A tryptophan sits at this site on a YhcH/YjgK/YiaL family protein from the Terrabacteria group, offering a broad aromatic ring near a pair of glutamates. The binder is a nanobody. Every structure here, and every verdict on binding, comes from calculation rather than experiment.

Target: MELVQYKDAVIARDIQHPALKKVVDYLKTHDVSQDEKGTHSVSDDFFYNVIEMETTDEEHRVWESHRDYYDVHVLFEGKERISYNFLSNMNLEDYVKEEDWQQMSGHSMFDIHFTPGAILLLDPNDAHKTGLKVDQAQDIRKIVFKVRL

Starting nanobody: QVQLVESGGGLVQPGGSLRLSCAASGFTSKHNRIVIMGWFRQAPGQGLEAVAAIRVVVGKTYYADSVKGRFTISRDNSKNTLYLQMNSLRAEDTAVYYCAAATEGYLWTVNNDYYWGQGTLVTVSS

Structure prediction before any mutation:
């Protein structure tokens, strides 16, 4: 996991992870803020999903992780709560290779109150539940970049 | 472009049956594959409600309590077509039925990140 502040094309600290650096460099040279909802392919190893959704309660979302791609979350509008734990603390279901997806159950170690101006990298060991409301249900617009390991 | 096209709606008497179909197209990129499909419905003056869903790869199915035992969701992978067999129809099943698909995540709750069809009207009336 790596979390950085990205405001007005300024990063408050050095980026450590190459996948996070790749996304930040892409954002500096491409305006994705107005891209249509759905999947946008850059290459076989790099793509992103533009997501517009209403945040909701815990029981309406699932815990998940991925093995083939890093997730890099960028929130453009609204507020999102993201629950986090180590994969090793979770009760795992079977990995679905064709979806690069694994569902699981367990408890949150901590929650991130995600706002515009932050970028979050999640790796295969980062179990996450996304799309949760902070205080009240609200509309959010976000992009999830996928960077191949 | 991803497209979902519903068909099979119509007028039917209570206790009757209908089979809805949803043809999916435009999933040509390896990064843009459907992972879950389902049916939602909207009765007049009501919000959208989840009816049934199926995970494409593993075939796991989900049903609303109001339709359990009467409706069956299925998918023909060779034709990329989703089906909803609706048996023992009731007046309260009258709604516009929408096919929906997602390329990631979970489809059971109403959400704006889905691909949607145009809807097909089902009317259950004597």
């Amino acid at each position: 996991m790596e979390l950085v502040q990205y405001k007005d094309a300024v990063i408050a600290r050095d980026i450590q992870h190459p996948a996070l650096k790749k996304v930040v460099d892409y954002l500096k040279t491409h305006d994705v803020s107005q891209d249509e909802k759905g999947t946008h392919s850059v290459s076989d190893d790099f793509f992103y999903n533009v997501i517009e959704m209403e945040t909701t309660d815990e029981e309406h979302r699932v815990w998940e992780s991925h093995r083939d791609y890093y997730d890099v979350h960028v929130l453009f509008e609204g507020k999102e709560r993201i629950s986090y734990n180590f994969l090793s603390n979770m009760n795992l279901e079977d990995y679905v290779k064709e979806e690069d997806w694994q569902q699981m159950s367990g408890h949150s170690m901590f929650d991130i109150h995600f706002t515009p101006g932050a970028i979050l990298l999640l790796d295969p060991n980062d179990a996450h539940k996304t799309g949760l409301k902070v205080d009240q249900a609200q509309d959010i617009r976000k992009i999830v970049f996928k960077v191949r390991l | 472009q991803v497209q979902l096209v519903e068909s099979g709606g119509g007028l039917v008497q209570p206790g009757g049956s209908l089979r809805l179909s949803c043809a999916a197209s435009g999933f040509t990129s390896k990064h843009n594959r459907i992972v879950i499909m389902g049916w939602f419905r909207q009765a007049p003056g009501q919000g959208l409600e989840a009816v049934a869903a199926i995970r494409v790869v593993v075939g796991k199915t989900y049903y609303a309590d109001s339709v359990k035992g009467r409706f069956t969701i299925s998918r023909d992978n060779s034709k990329n077509t989703l089906y909803l067999q609706m048996n023992s129809l009731r007046a309260e099943d009258t709604a516009v039925y929408y096919c929906a698909a997602a390329t990631e995540g979970y489809l059971w709750t109403v959400n704006n990140d889905y691909y949607w069809g145009q809807g097909t009207l089902v009317t259950v009336s004597s």

Numbering runs sequentially along each chain, with no antibody scheme. Initially, the binder's CDR1 loop meets target D44 and F47, CDR2 meets that tryptophan, W101, and the glutamates E98 and E99, and CDR3 reaches K37, I51 and H60. Each round edits the working design, the best so far, and is judged against it.

## Round 1

Do the bulkier V58M in CDR2 and N112W in CDR3 help?

Result: The variant comes out about level in the prediction and is not kept. Methionine only grazes target V96, where valine packed. Tryptophan loses the asparagine's backbone hydrogen bond to target K37 and finds no lasting partner.

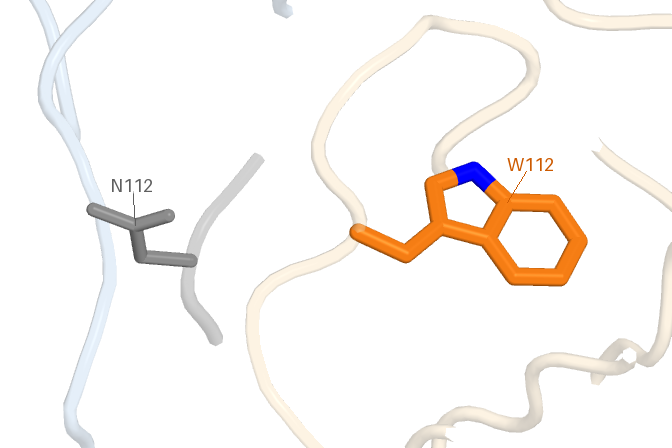
N112W, with the old binder overlaid on the new pose: old side chains are gray, new ones orange and target residues blue, though none is near enough to draw here. Here and below, any dashes link polar atoms that lie close in one sampled model; some don't hold up in repeat predictions, and the text doesn't count them.

## Round 2

What about tyrosines, R55Y in CDR2 and N112Y in CDR3?

Result: The pair is disfavored by the calculation and dropped. Binder R55 had a salt bridge to target E99 and lay against W101. Losing its charge may matter, but the variant cannot be placed reliably, and neither edit is tested alone.

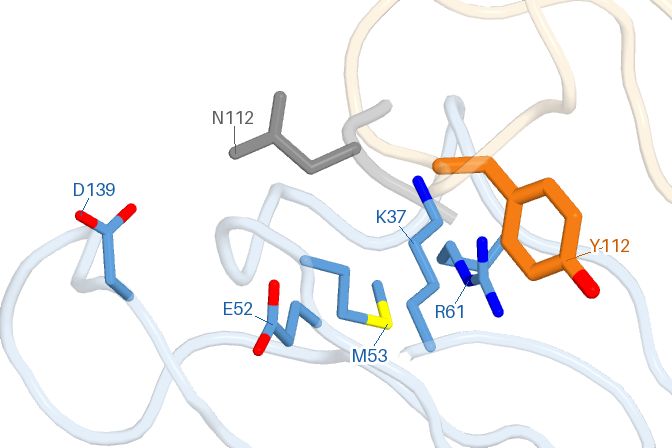
N112Y, overlaid on the earlier pose, with target K37, E52, M53, R61 and D139.

## Round 3

How does T109D, a new negative charge in CDR3, fare?

Result: It comes out ahead in the prediction and joins the working design. Threonine simply rested against target H60. Aspartate keeps that contact and adds a hydrogen bond, suggesting that a carboxylate suits the histidine ring. Nearby, binder L107 replaces Y106 against target V62.

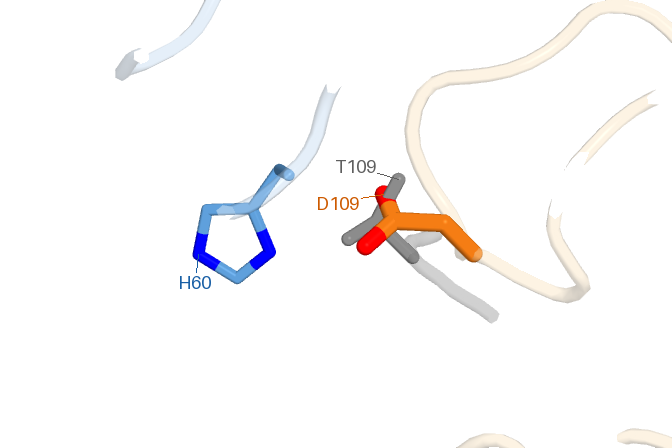
T109D beside target H60.

## Round 4

What follows from H31R in CDR1 with V57S in CDR2?

Result: This variant is far less likely to bind, by the model, and is discarded. Binder H31 had hydrogen-bonded to target S41 and the D44 backbone while nestling against D44 and F47, and binder V57 had touched target E98. Without a dependable new pose, the cause remains uncertain.

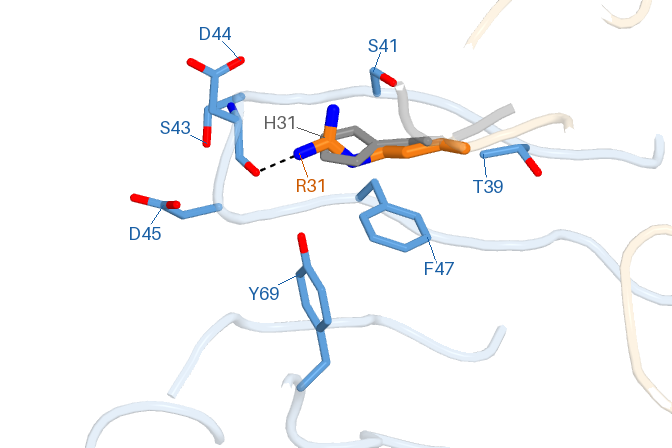
H31R among target T39, S41, S43, D44, D45, F47 and Y69.

## Round 5

Suppose N32Q lengthens a CDR1 side chain while D109T restores the threonine?

Result: The calculation strongly disfavors the pair, so the working design stands. Binder N32 had leaned on target T39, and no trustworthy pose emerges afterward. Giving up the aspartate's bond to target H60 is a plausible cost, given round 3.

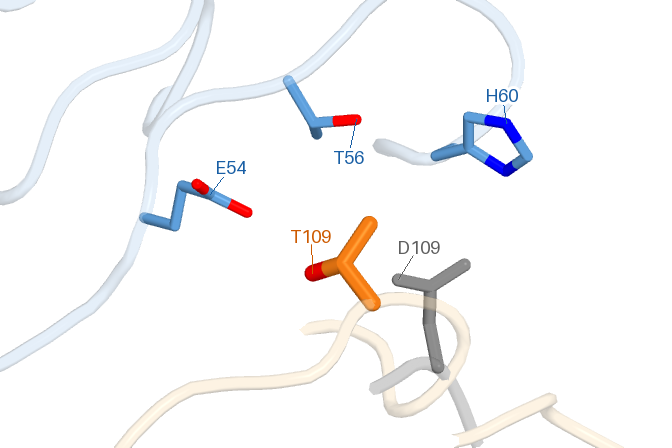
D109T with target E54, T56 and H60.

## Round 6

How do K30R in CDR1 and D113Y in CDR3 perform?

Result: They come out far behind in the prediction and are dropped. Binder K30 had only brushed target D44, whereas D113 had a salt bridge to target K37 and touched I51. Tyrosine cannot supply that charge pairing, a possible cause, although the variant's placement is unresolved.

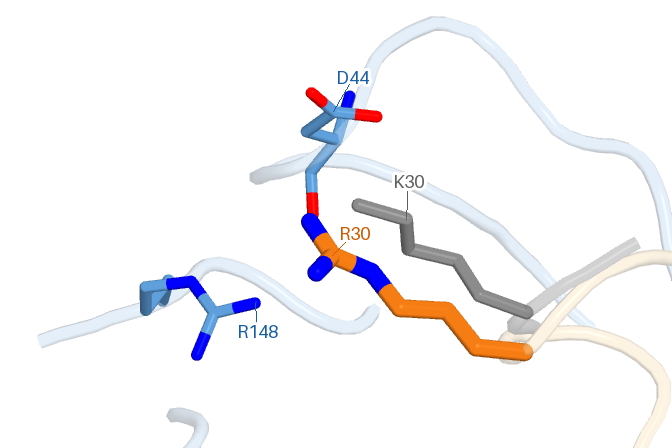
K30R with target D44 and R148.

## Round 7

What if N32Q is paired with V57Y in CDR2?

Result: The combination is favored by the calculation, and both edits carry forward. Glutamine lies against target T39 as asparagine did. Tyrosine spans target E98 and E99, where valine reached only E98, and binder V58 regains target V96. Broader coverage may explain the gain, though this round cannot separate the edits.

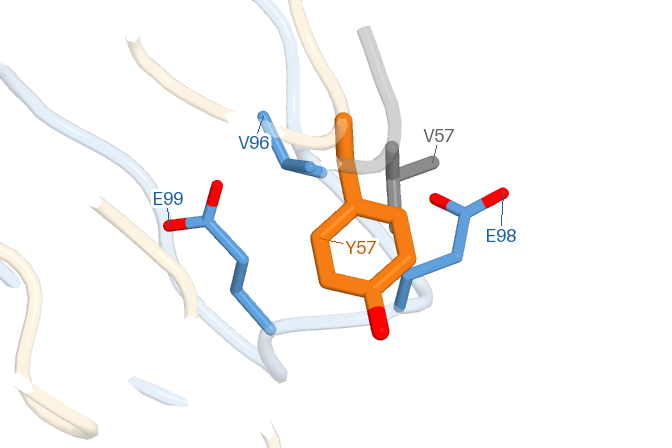
V57Y with target V96, E98 and E99.

## Round 8

What does trimming a CDR1 side chain with H31A do?

Result: Binding becomes far less likely, by the model, so histidine stays. No reliable pose is found. Alanine's methyl group can neither hydrogen-bond to target S41 and D44 nor match a ring's surface against F47, which probably explains the loss.

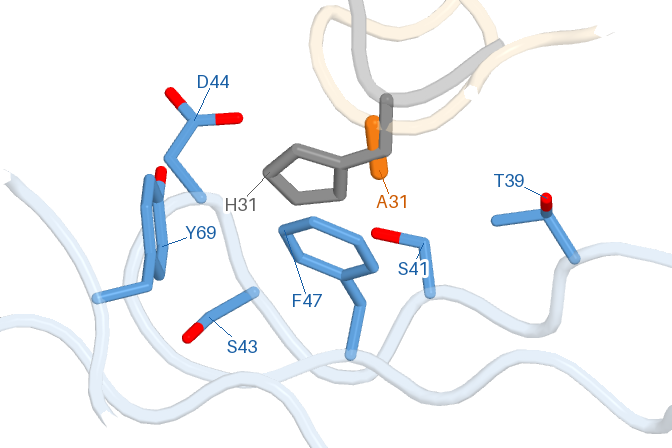
H31A among target T39, S41, S43, D44, F47 and Y69.

## Round 9

How does H31R fare alongside V58N in CDR2?

Result: The pair is strongly disfavored by the calculation and set aside. Arginine keeps target D44 and F47 and hydrogen-bonds to Y69, but loses S41 and brings positive charge near target R148. Asparagine hardly reaches target V96. Repulsion and looser packing may both contribute.

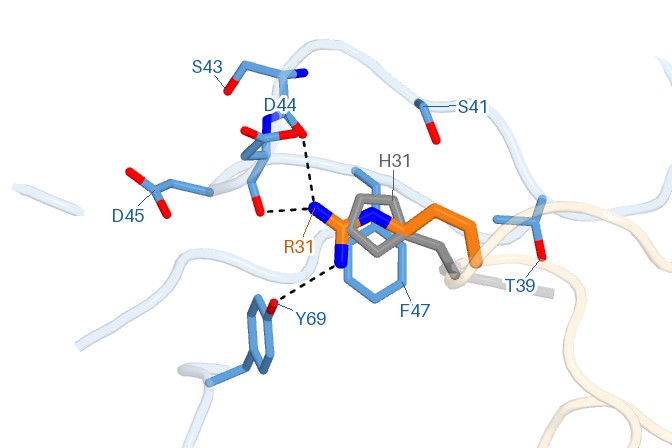
H31R surrounded by target T39, S41, S43, D44, D45, F47 and Y69.

## Round 10

What happens when Y106L and Y114S remove rings from CDR3?

Result: The variant falls far behind in the prediction and is not kept. Leucine packs against target R61, which tyrosine only skimmed, and serine preserves the backbone bond to target K37, so these contacts do not explain the drop. The cost may be indirect: binder N111 loses target T56, and D113 loses its packing against target K37.

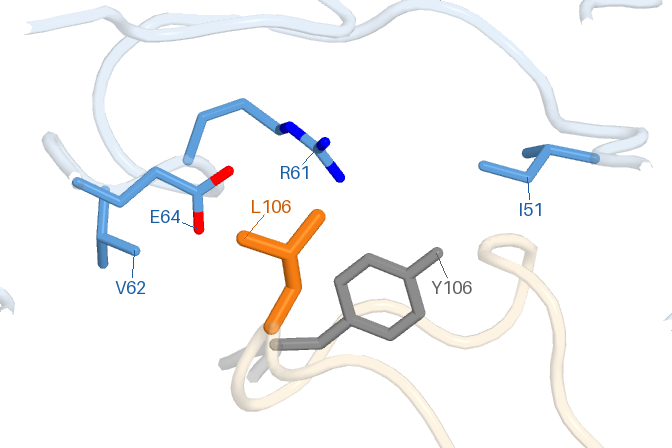
Y106L with target I51, R61, V62 and E64.

## Round 11

Does reverting CDR2 with Y57V make a difference?

Result: The reversion is disfavored by the calculation, so tyrosine remains. Valine touches target V96 and E98 but gives up E99. This single edit isolates a contribution from the tyrosine, probably its reach across the glutamates.

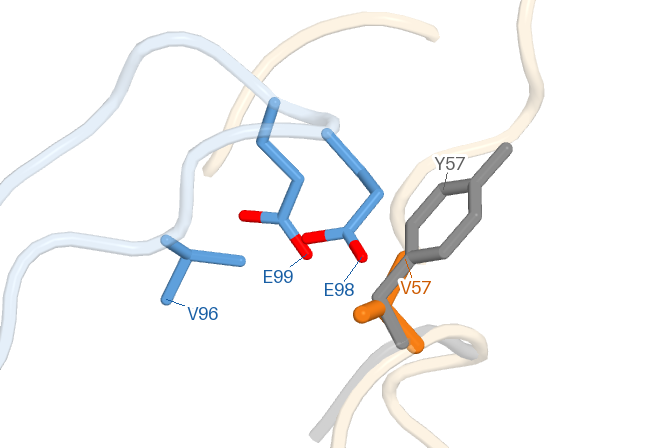
Y57V with target V96, E98 and E99.

## Round 12

Where do G105P and Y114L, both in CDR3, lead?

Result: The variant is more likely to bind, by the model, and becomes the working design. Proline settles against target E99 and W101, which glycine scarcely reached, and may also stiffen the loop. Leucine retains the backbone bond to target K37. Binder E104 gains target W101 and binder Y106 hydrogen-bonds to target R61, but neither edit can claim sole credit.

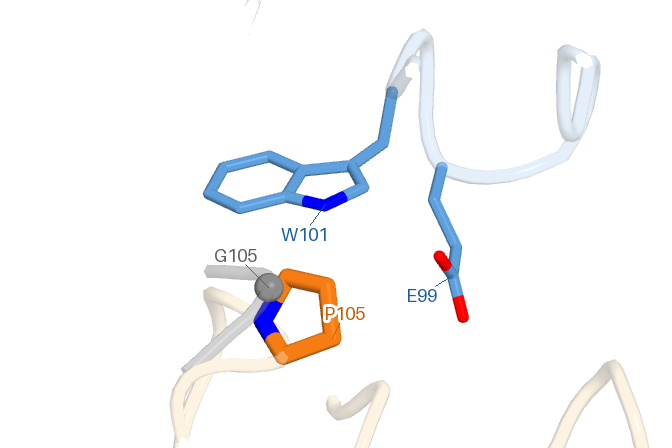
G105P with target E99 and W101.

## Round 13

What about adjacent aspartates in CDR3, E104D and P105D?

Result: They come out far behind in the prediction and are discarded. Binder D105 gains a salt bridge to target R61, but both positions leave target W101, and binder Y106 loses hydrogen bonds to target R61 and T130. The new charge pair apparently cannot repay those losses.

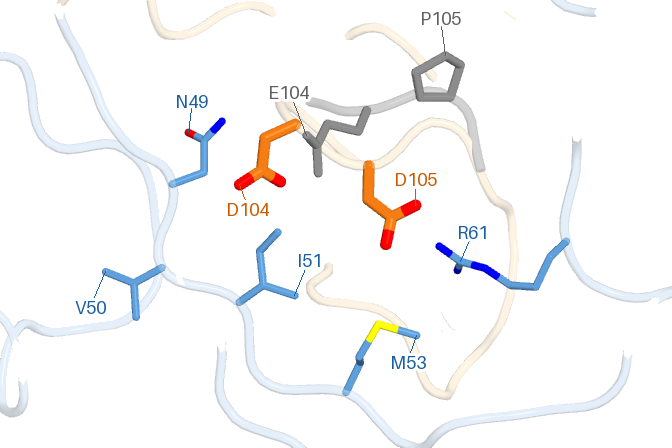
P105D and E104D, with the old binder overlaid on the new pose, near target N49, V50, I51, M53 and R61.

## Round 14

How does CDR1 respond to K30H?

Result: The calculation has no clear preference, and lysine stays. Histidine still lies against target D44 but lacks the salt bridge, suggesting that this charge pair adds little.

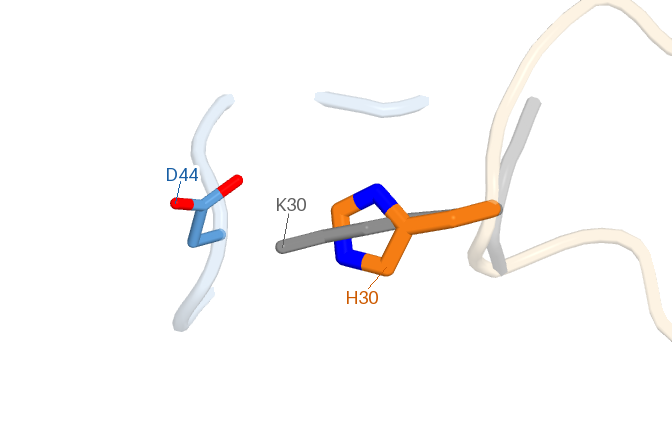
K30H beside target D44.

## Round 15

Do V35I in CDR1 and N112G in CDR3 help?

Result: The pair is less likely to bind, by the model, and is dropped. Isoleucine meets target E99 as valine did. Glycine loses the hydrogen bond that binder N112 now makes to target R61, while binder Y106 loses its bonds to target R61 and E64. A weakened polar network is a plausible cause.

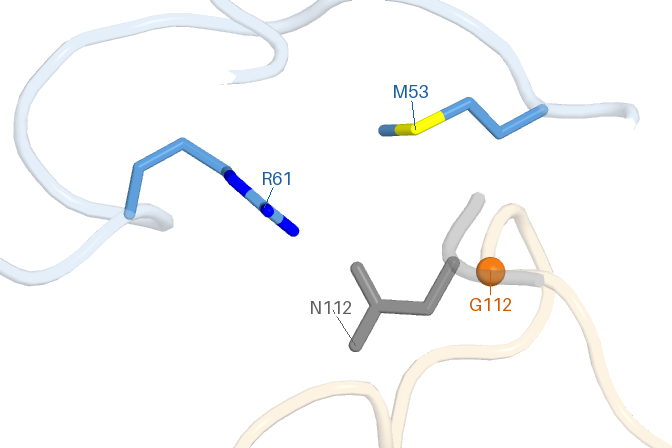
N112G with target M53 and R61.

## Round 16

What if N112G accompanies its neighbor D113Y?

Result: The variant comes out behind in the prediction, leaving the working design unchanged. Glycine again loses target R61. Tyrosine merely grazes target K37, giving up the aspartate's salt bridge there and its hydrogen bond to the target's E52 backbone. New salt bridges elsewhere seem not to compensate.

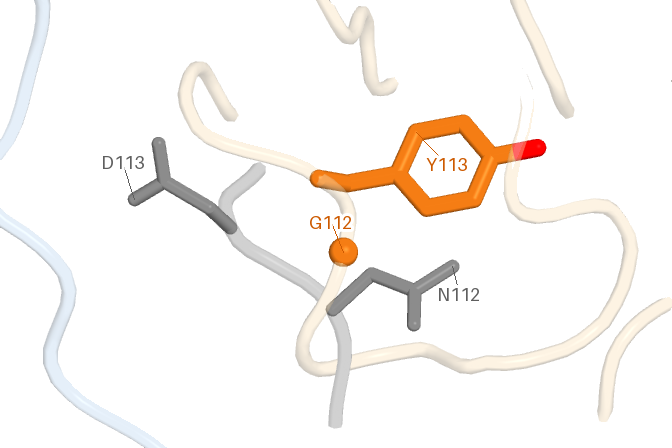
D113Y and N112G, with the old binder overlaid on the new pose and no target residue near enough to draw.

## What the target wants

The best design comes from round 12 and carries N32Q, V57Y, G105P, T109D and Y114L. It comes out far ahead of the start in the prediction, with moderate confidence in the modelled interface.

Final nanobody: QVQLVESGGGLVQPGGSLRLSCAASGFTSKHQRIVIMGWFRQAPGQGLEAVAAIRVYVGKTYYADSVKGRFTISRDNSKNTLYLQMNSLRAEDTAVYYCAAATEPYLWDVNNDLYWGQGTLVTVSS

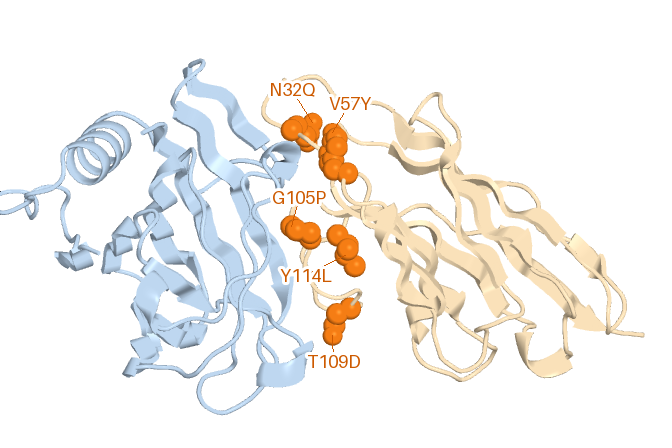
The final complex, with the target pale blue, the binder pale orange and side chains that differ from the start as orange spheres.

Single edits give the clearest lessons. The predictions favor histidine at binder position 31, combining hydrogen bonds and packing at target S41, D44 and F47. They also favor a tyrosine ring at 57 across target E98 and E99, and an aspartate at 109 to hydrogen-bond with target H60.

Paired edits give more tentative support to proline at binder 105 against target W101, and to the polar groups of Y106 and N112 around target R61. The same goes for complementary charges: binder R55 facing target E99, and binder D113 facing target K37. Binder 114 bonds through its backbone and accepts leucine, while 30 tolerates histidine.

The predictions disfavor alanine at binder 31, along with variants that put arginine there near target R148, glycine at 112, tyrosine at 113, or aspartates at 104 and 105. Overall, they favor close packing and preserved hydrogen bonds over extra salt bridges gained at their expense.